A histidine in a surface loop stood out on the target, a cyanovirin-N domain-containing protein from Mycosphaerellales. In the starting model, the antibody Fv gathered its CDR-H3 loop around this residue, while its VL loops lay across the neighbouring strands. All structures and changes in binding described here came from computational prediction, and none was measured at the bench.

Target sequence, possibly one domain of the full protein: MAGNFHGSSRNVYLDGRSTLVAECADVNGHHHRTAIDLNDCLTNTNGSLHWARGGNFAASARHIQLFDNGNGLEAELGDGRGGWKHNRINLNERISNDNGRLVML

Starting Fv: VH: QVQLQQPGAELVKPGASVRLSCKASGYTFTNYDIYWVRQRPGQGLQSIGGIVPDDGQTNFNERFKTKATLTVDKSSSIAYLQLNSLTSEDSAVYYCTRDDPDSPVLKFDYWGQGTLVTVSA VL: DIQMTQTTSSLSASLGDRVTISCRASQDILNSLNWYQQKPDGTVKLLIYYTSRLQSGVSSRFSGSGSGTDYSLTIKNLEQEDIATYFCQQYLDYPLTFGGGTKLEIK

Modelled complex:
């Protein structure tokens, strides 16, 4: 169910607009720098942020950042009618550490 | 040297229209959205709306949708605020400011000096 | 619309003092809160963004804090140049809205 990547990761940041970067512990406790493009993970549906492979959310987003020490992502999402809606999502819902590598479940 | 240059004052008659300018320099004009903010005498700041220079898309405070029109001239790096059907309630200082939509957060990091609009018979 | 309230409209303090200016939102604004300084000549300058981040070129005598609906701006070691009106501004939702301002005077 939950990916919980943050519990075994450190130095979490966003590179550019959509690339989540972290140092993730492998099964032996050694940390590896790894990244996942959140454009491959998230979509904008009428101003609402949702999990979807290849969703390319950043194409209709602005003011994108991590919050809560990298546990969450927030952005303003275009609603298709000239408006913008603020969104927050907990990345631990679907982002996991697979033996030192960030993956989406 | 980022600058947003505005004329200092405009004196206009009730019922007329006025077009206020905001000339941008020292940065790539189309990378930043332009916002307009009104301050009536002795009052706080009130957002009018913003415009995306690339495609002219606007987002307005509903109170200003019929009062104000936002436009840009990309080739000259000028943003415009047109105010229609002026009354004494429109007498105020009008500021332009900017926001980078690619910044992590919305912030108005540079402001014009403001244009004092006086509506007087 | 999200209402931003600065209940203190004016504040008098002495040089060298530490002052705190409060701002309250009508709903949780998720730290989407900026502070601006308006000098007596009308010039406006960004001080603090996203609650507590100091804008480049702004003195570290300024700091911001808060969460939820309650936010504050603190000025340490008050200087003559700090005579101004201070506005909070939320950007969680449109229209963007400002507090009514707190005018700071040196006594």
């Amino acid at each position: 169910m939950a990916g919980n990547f943050h519990g075994s990761s450190r130095n979490v940041y966003l590179d550019g607009r959509s690339t989540l970067v972290a140092e993730c512990a492998d099964v032996n406790g050694h940390h590896h720098r790894t990244a996942i493009d959140l454009n491959d993970c998230l979509t904008n549906t009428n101003g609402s942020l949702h999990w979807a492979r290849g969703g390319n959310f950043a194409a209709s987003a602005r003011h994108i950042q991590l919050f809560d020490n990298g546990n969450g992502l927030e952005a303003e999402l275009g609603d298709g009618r000239g408006g913008w809606k603020h969104n927050r999502i907990n990345l631990n819902e679907r982002i996991s550490n697979d033996n030192g590598r960030l993956v989406m479940l | 040297q980022v600058q947003l240059q505005q004329p200092g004052a405009e004196l206009v008659k009730p019922g007329a229209s006025v077009r206020l300018s905001c000339k941008a320099s020292g940065y790539t004009f189309t990378n930043y959205d332009i916002y307009w903010v009104r301050q009536r005498p002795g009052q706080g700041l009130q957002s009018i709306g913003g415009i995306v220079p690339d495609d002219g898309q606007t987002n307005f405070n509903e109170r200003f949708k019929t009062k104000a029109t936002l436009t840009v001239d990309k080739s000259s790096s000028i943003a415009y605020l047109q105010l229609n059907s002026l009354t004494s309630e429109d007498s105020a200082v009008y500021y332009c400011t900017r926001d980078d939509p690619d910044s992590p957060v919305l912030k108005f990091d540079y402001w014009g000096q403001g244009t004092l609009v006086t509506v007087s018979a | 619309d999200i209402q931003m309230t600065q209940t203190t409209s004016s504040l008098s303090a002495s040089l060298g003092d530490r002052v705190t200016i409060s701002c309250r939102a009508s709903q949780d604004i998720l730290n989407s809160l900026n502070w601006y300084q308006q000098k007596p000549d009308g010039t406006v300058k960004l001080l603090i963004y996203y609650t507590s981040r100091l804008q480049s070129g702004v003195s570290s005598r300024f700091s911001g804090s808060g969460s939820g609906t309650d936010y504050s701006l603190t000025i340490k070691n008050l200087e003559q140049e700090d005579i101004a009106t201070y506005f909070c501004q939320q950007y969680l939702d449109y229209p963007l809205t400002f507090g009514g301002g707190t005018k700071l005077e040196i006594k």

Residues are numbered sequentially along each chain, without an antibody numbering scheme. Antibody residues carry the label VH or VL, and unlabelled residues belong to the target.

The histidine, H63, was hydrogen bonded to VH D99 and to the CDR-H3 backbone. Nearby, R62 formed a salt bridge with VH D33, and R17 formed one with VH D102. On the strands, VL Y50 hydrogen bonded to E74 and R88, and VL R53 to Q65, while VL Y94 linked R62 and E76. Each variant made one swap in the parent, meaning the best design up to that point.

## VH L106→H

The swap VH L106→H, in CDR-H3, gave a poorer predicted binder than the starting design. The leucine had rested against target H63 and hydrogen bonded to it through the backbone, and the histidine did both as well. New contacts even appeared elsewhere, between VL N31 and R88, VL L92 and H86, and VL Y94 and W84. The contacts therefore did not explain the decline, although a polar ring may be a less suitable neighbour for H63 than a hydrocarbon side chain. The leucine stayed.

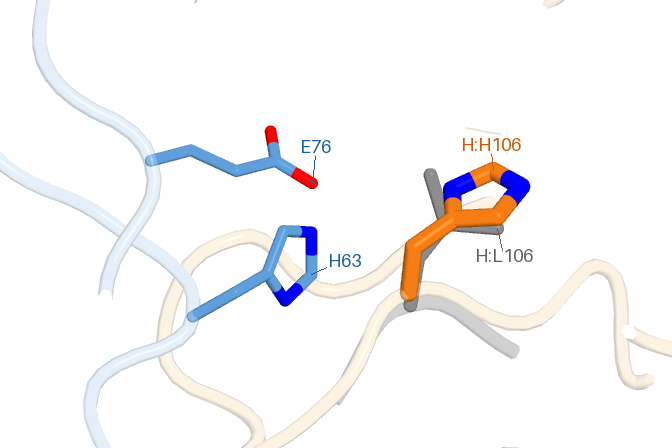
VH L106→H beside target H63 and E76, with the old side chain in gray, the new one in orange and target residues in blue. Here and below, any dashes link polar atoms that lie close in one sampled model; only those that persist from model to model count as bonds in the text.

## VL S32→L

With VL S32→L, in CDR-L1, the Fv became a better predicted binder. The small serine had only grazed target H86, whereas the leucine lay against it. VL Y94 also gained a close contact with E76. A histidine ring offers a flat face to nonpolar groups, and the leucine probably filled space beside it that serine had left open. This variant became the parent.

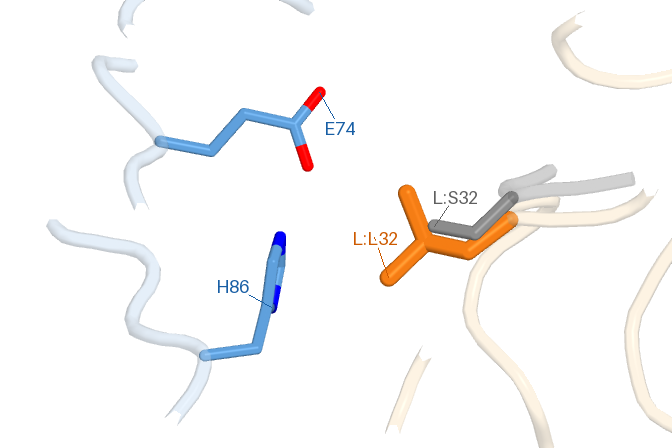
VL S32→L with target E74 and H86.

## VH Q57→F

A much poorer predicted binder resulted from VH Q57→F, in CDR-H2. The glutamine had made only marginal contact with target G82, and the phenylalanine pressed against it. Glycine has no side chain, so the ring met mainly loop backbone, whose polar groups may be better served by water or a flexible amide. Closer contact brought no benefit here, and the glutamine was kept.

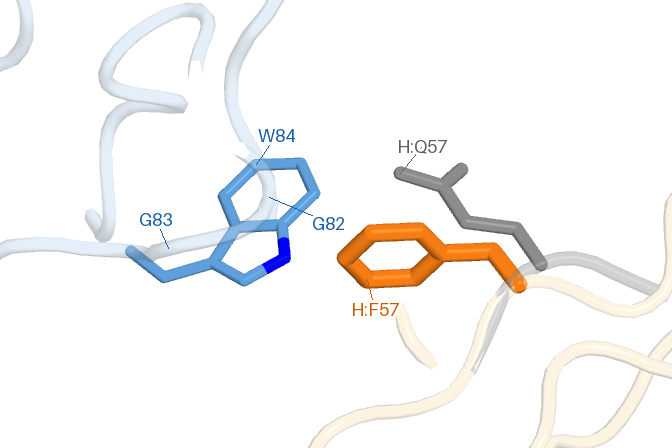
VH Q57→F near target G82, G83 and W84.

## VL L30→V

Shortening a CDR-L1 side chain through VL L30→V made the Fv a poorer predicted binder. Like the leucine, the valine sat against target R88 and hydrogen bonded to it through the backbone, but the contact between VL Y94 and E76 loosened. Arginine has a long hydrocarbon stem, which the shorter valine may have covered less well, slightly altering how VL settled on the strands. The parent was retained.

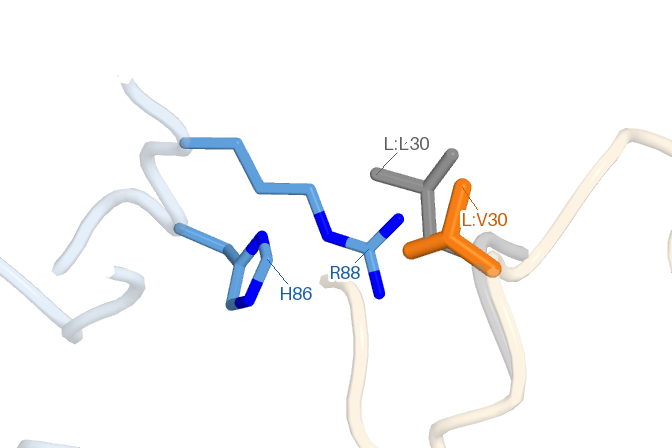
VL L30→V with target H86 and R88.

## VL L92→R

The variant carrying VL L92→R, in CDR-L3, was a better predicted binder. The leucine had leaned on target H86, while the arginine hardly reached it and formed no new salt bridge or hydrogen bond with the target. The contacts thus offered no direct explanation. One possibility is that, with VL L32 already against H86, this position was better given to a side chain comfortable in water. The arginine joined VL L32 in the new parent.

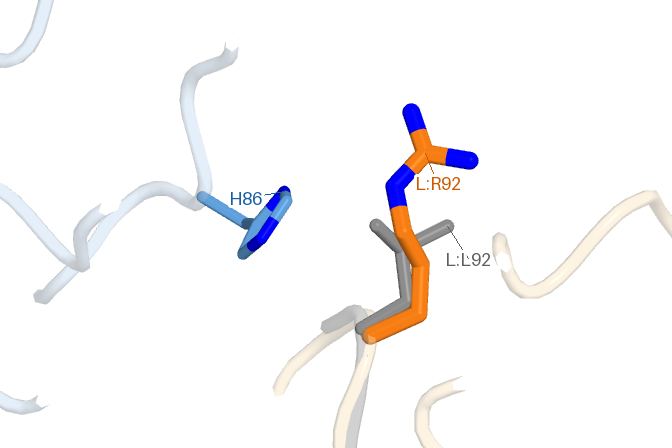
VL L92→R beside target H86.

## VH D33→E

After VH D33→E, in CDR-H1, the Fv was about as good a predicted binder as its parent. Aspartate and glutamate each formed the salt bridge with target R62. Both side chains are flexible enough, in a glutamate–arginine pair, to have plausibly absorbed the extra methylene group while keeping their opposite charges together. With nothing gained, the aspartate remained.

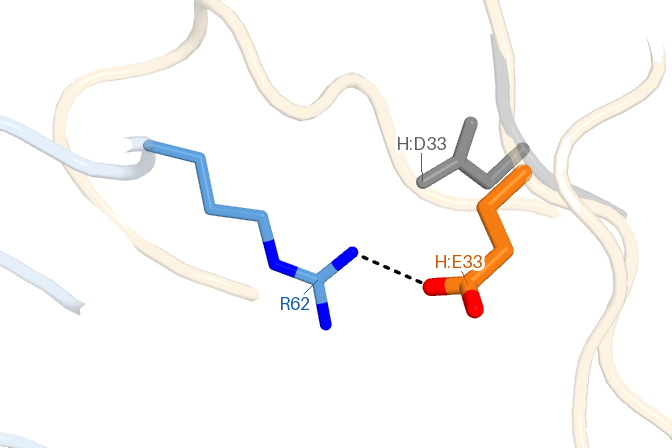
VH D33→E facing target R62.

## VH P104→T

VH P104→T, in CDR-H3, yielded a poorer predicted binder. Both proline and threonine lay against target Q65, so the cause was not evident from the contacts. Proline, however, restricts its own backbone, and it may have helped hold CDR-H3 in the shape that fitted around H63. Threonine is similar in size but lacks that constraint. The swap was dropped.

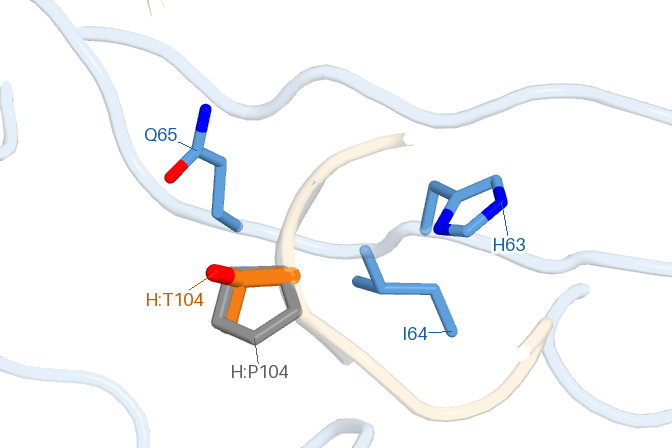
VH P104→T alongside target H63, I64 and Q65.

## VL Y50→L

Making the swap VL Y50→L in CDR-L2 produced a far poorer predicted binder. The tyrosine had rested on target E74 and hydrogen bonded to both E74 and R88. With leucine, the Fv could not be placed reliably on the target, so its new contacts could not be read. A tyrosine hydroxyl can both donate and accept hydrogen bonds, which suits a site between an acid and a base. Leucine lacks both the hydroxyl and the ring, and either loss may have mattered. The tyrosine stayed.

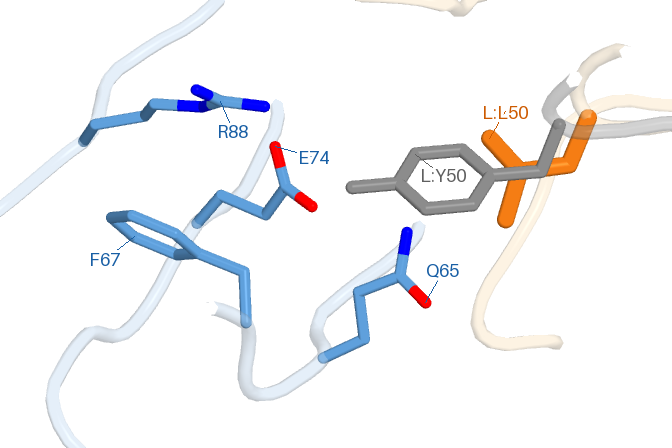
VL Y50→L among target Q65, F67, E74 and R88.

## VH P104→Y

The Fv with VH P104→Y was a much poorer predicted binder than the parent. The tyrosine still lay against target Q65, but VL R53 lost its hydrogen bond to that residue, and VL Y94 lost both its hydrogen bond and its close fit with E76. As with threonine, removing the proline may have loosened CDR-H3. The steeper decline suggested that the large ring also crowded the site and shifted VL. Proline was again retained.

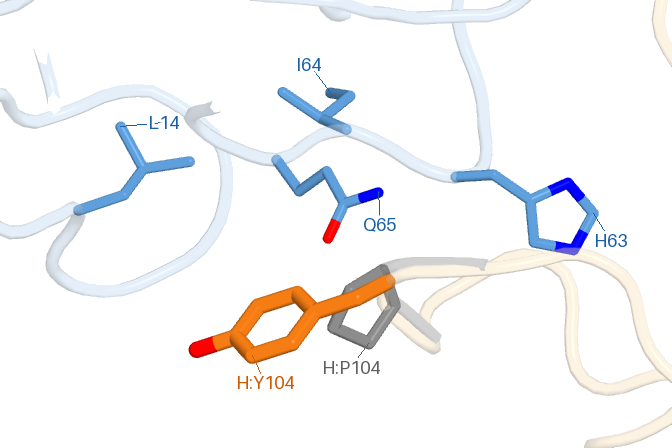
VH P104→Y with target L14, H63, I64 and Q65.

## VH L106→S

Introducing VH L106→S left the Fv a markedly poorer predicted binder. The serine remained against target H63 but lacked the backbone hydrogen bond that the leucine had made, and VL Y94 eased away from E76. Histidine at this position had kept that bond and still fared worse than leucine, so the bond alone could not account for both results. Together they suggested a preference for nonpolar bulk beside H63, of which serine offers very little. The parent was unchanged.

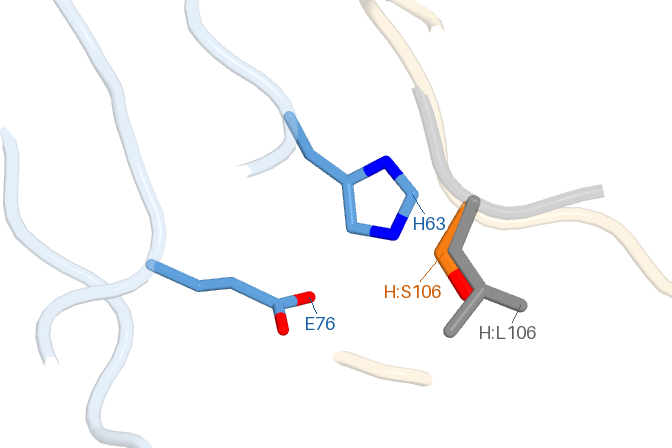
VH L106→S near target H63 and E76.

## VL L32→M

VL L32→M led to a far poorer predicted binder. Methionine preserved the leucine's contact with target H86, but the backbone hydrogen bond from nearby VL L30 to R88 disappeared. Both residues are hydrophobic and of similar volume, which pointed to shape as the difference. The longer, unbranched methionine may have seated CDR-L1 less well against the strands. The leucine was kept.

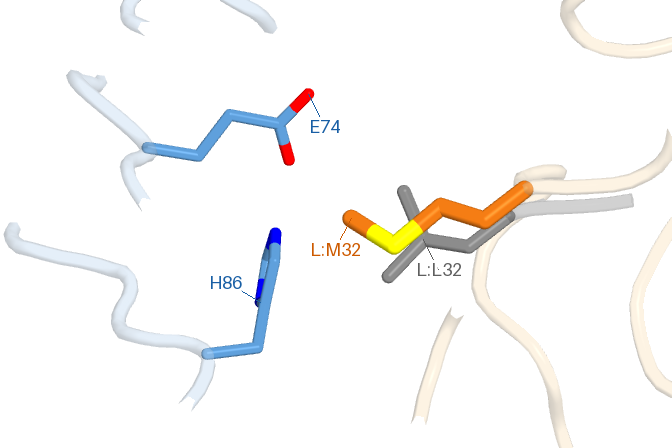
VL L32→M with target E74 and H86.

## VL Y91→H

A better predicted binder emerged from VL Y91→H, in CDR-L3. Tyrosine and histidine each only skimmed target E76, so the contacts left the gain unexplained. The smaller ring may have relieved crowding, or its polar nitrogens may have suited the surroundings of the glutamate. The variant, now carrying VL L32, VL H91 and VL R92, became the parent.

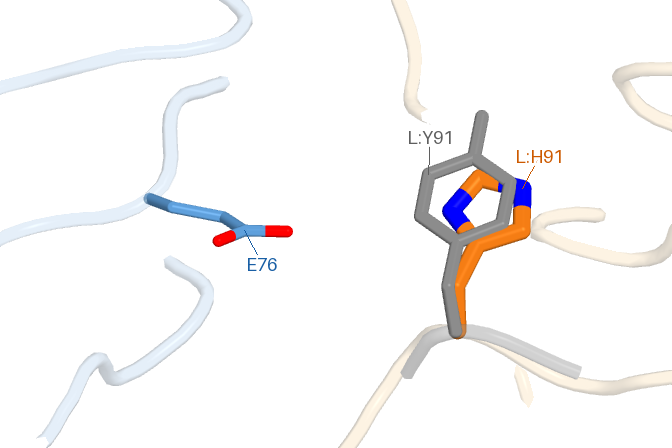
VL Y91→H beside target E76.

## VH D99→N

The CDR-H3 swap VH D99→N gave a much poorer predicted binder. The aspartate had hydrogen bonded to target H63, whereas the asparagine variant had no dependable modelled position on the target. Asparagine has nearly the same shape, but it removes the charge and replaces one accepting oxygen with a donating amide group. The carboxylate therefore appeared to matter, as a partner for H63 or perhaps as a support for the loop itself. The aspartate was preserved.

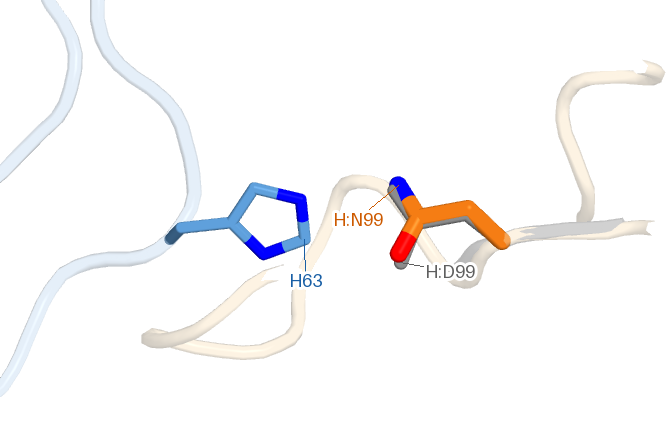
VH D99→N near target H63, with the variant laid onto the parent's pose.

## VH V105→L

Enlarging a CDR-H3 side chain with VH V105→L made for a considerably poorer predicted binder. In this parent the valine lay against target Q65. The leucine did too, and added a backbone hydrogen bond to H63. However, VH P104 drew away from Q65, VL R53 lost its hydrogen bond to Q65, and VL Y50 no longer rested on E74. Like tyrosine at the preceding position, the larger residue probably displaced its neighbours. The valine stayed.

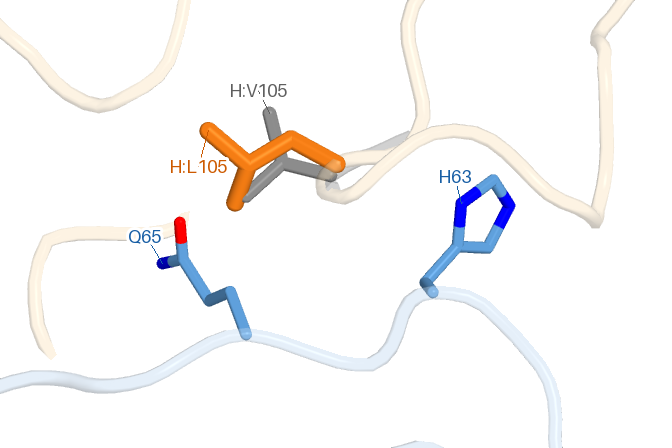
VH V105→L with target H63 and Q65.

## VL L32→F

With VL L32→F, the Fv was a far poorer predicted binder than its parent. The phenylalanine kept the leucine's contact with target H86 and also reached E74. At the same time, VL Y50 lost its close contact with E74 and its hydrogen bond to R88, suggesting that the ring had intruded on the tyrosine's space. At this position serine seemed too small, while methionine and phenylalanine each disturbed a neighbour's bond to R88. The leucine was retained.

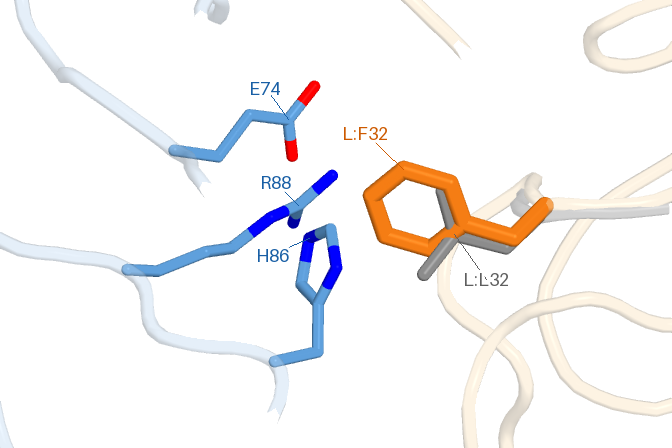
VL L32→F among target E74, H86 and R88.

## The resulting design

The best design overall combined VL S32→L, VL Y91→H and VL L92→R with an unchanged VH. It was a far better predicted binder than the starting Fv, and its interface was modelled with confidence.

Final Fv: VH: QVQLQQPGAELVKPGASVRLSCKASGYTFTNYDIYWVRQRPGQGLQSIGGIVPDDGQTNFNERFKTKATLTVDKSSSIAYLQLNSLTSEDSAVYYCTRDDPDSPVLKFDYWGQGTLVTVSA VL: DIQMTQTTSSLSASLGDRVTISCRASQDILNLLNWYQQKPDGTVKLLIYYTSRLQSGVSSRFSGSGSGTDYSLTIKNLEQEDIATYFCQQHRDYPLTFGGGTKLEIK

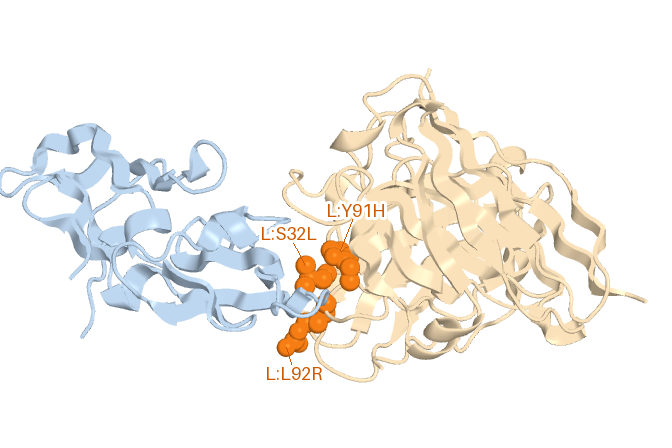
The whole final complex, with the target in pale blue, the Fv in pale orange and the side chains that differ from the start as orange spheres.

## What the target wanted

Around target H63, the predictions favored a carboxylate at VH 99 and a nonpolar leucine at VH 106. Beside Q65, they favored compact side chains, proline at VH 104 and valine at VH 105. Aspartate and glutamate at VH 33 served R62 about equally. The final model also retained the polar contacts of VH D102, VL R53 and VL Y94, although those positions were never varied.

Across the strands, the predictions favored tyrosine at VL 50 between E74 and R88, leucine at VL 30 against R88, and leucine at VL 32 against H86. At VL 91 and VL 92, which made little direct contact, histidine and arginine were preferred for reasons that remained uncertain.

The predictions argued against stripping the polar chemistry from VH D99 or VL Y50, placing polar residues at VH 106, and setting a phenylalanine against G82. They also disfavored extra bulk beside Q65 or between H86 and E74, where larger side chains kept or gained contacts of their own while their neighbours lost theirs.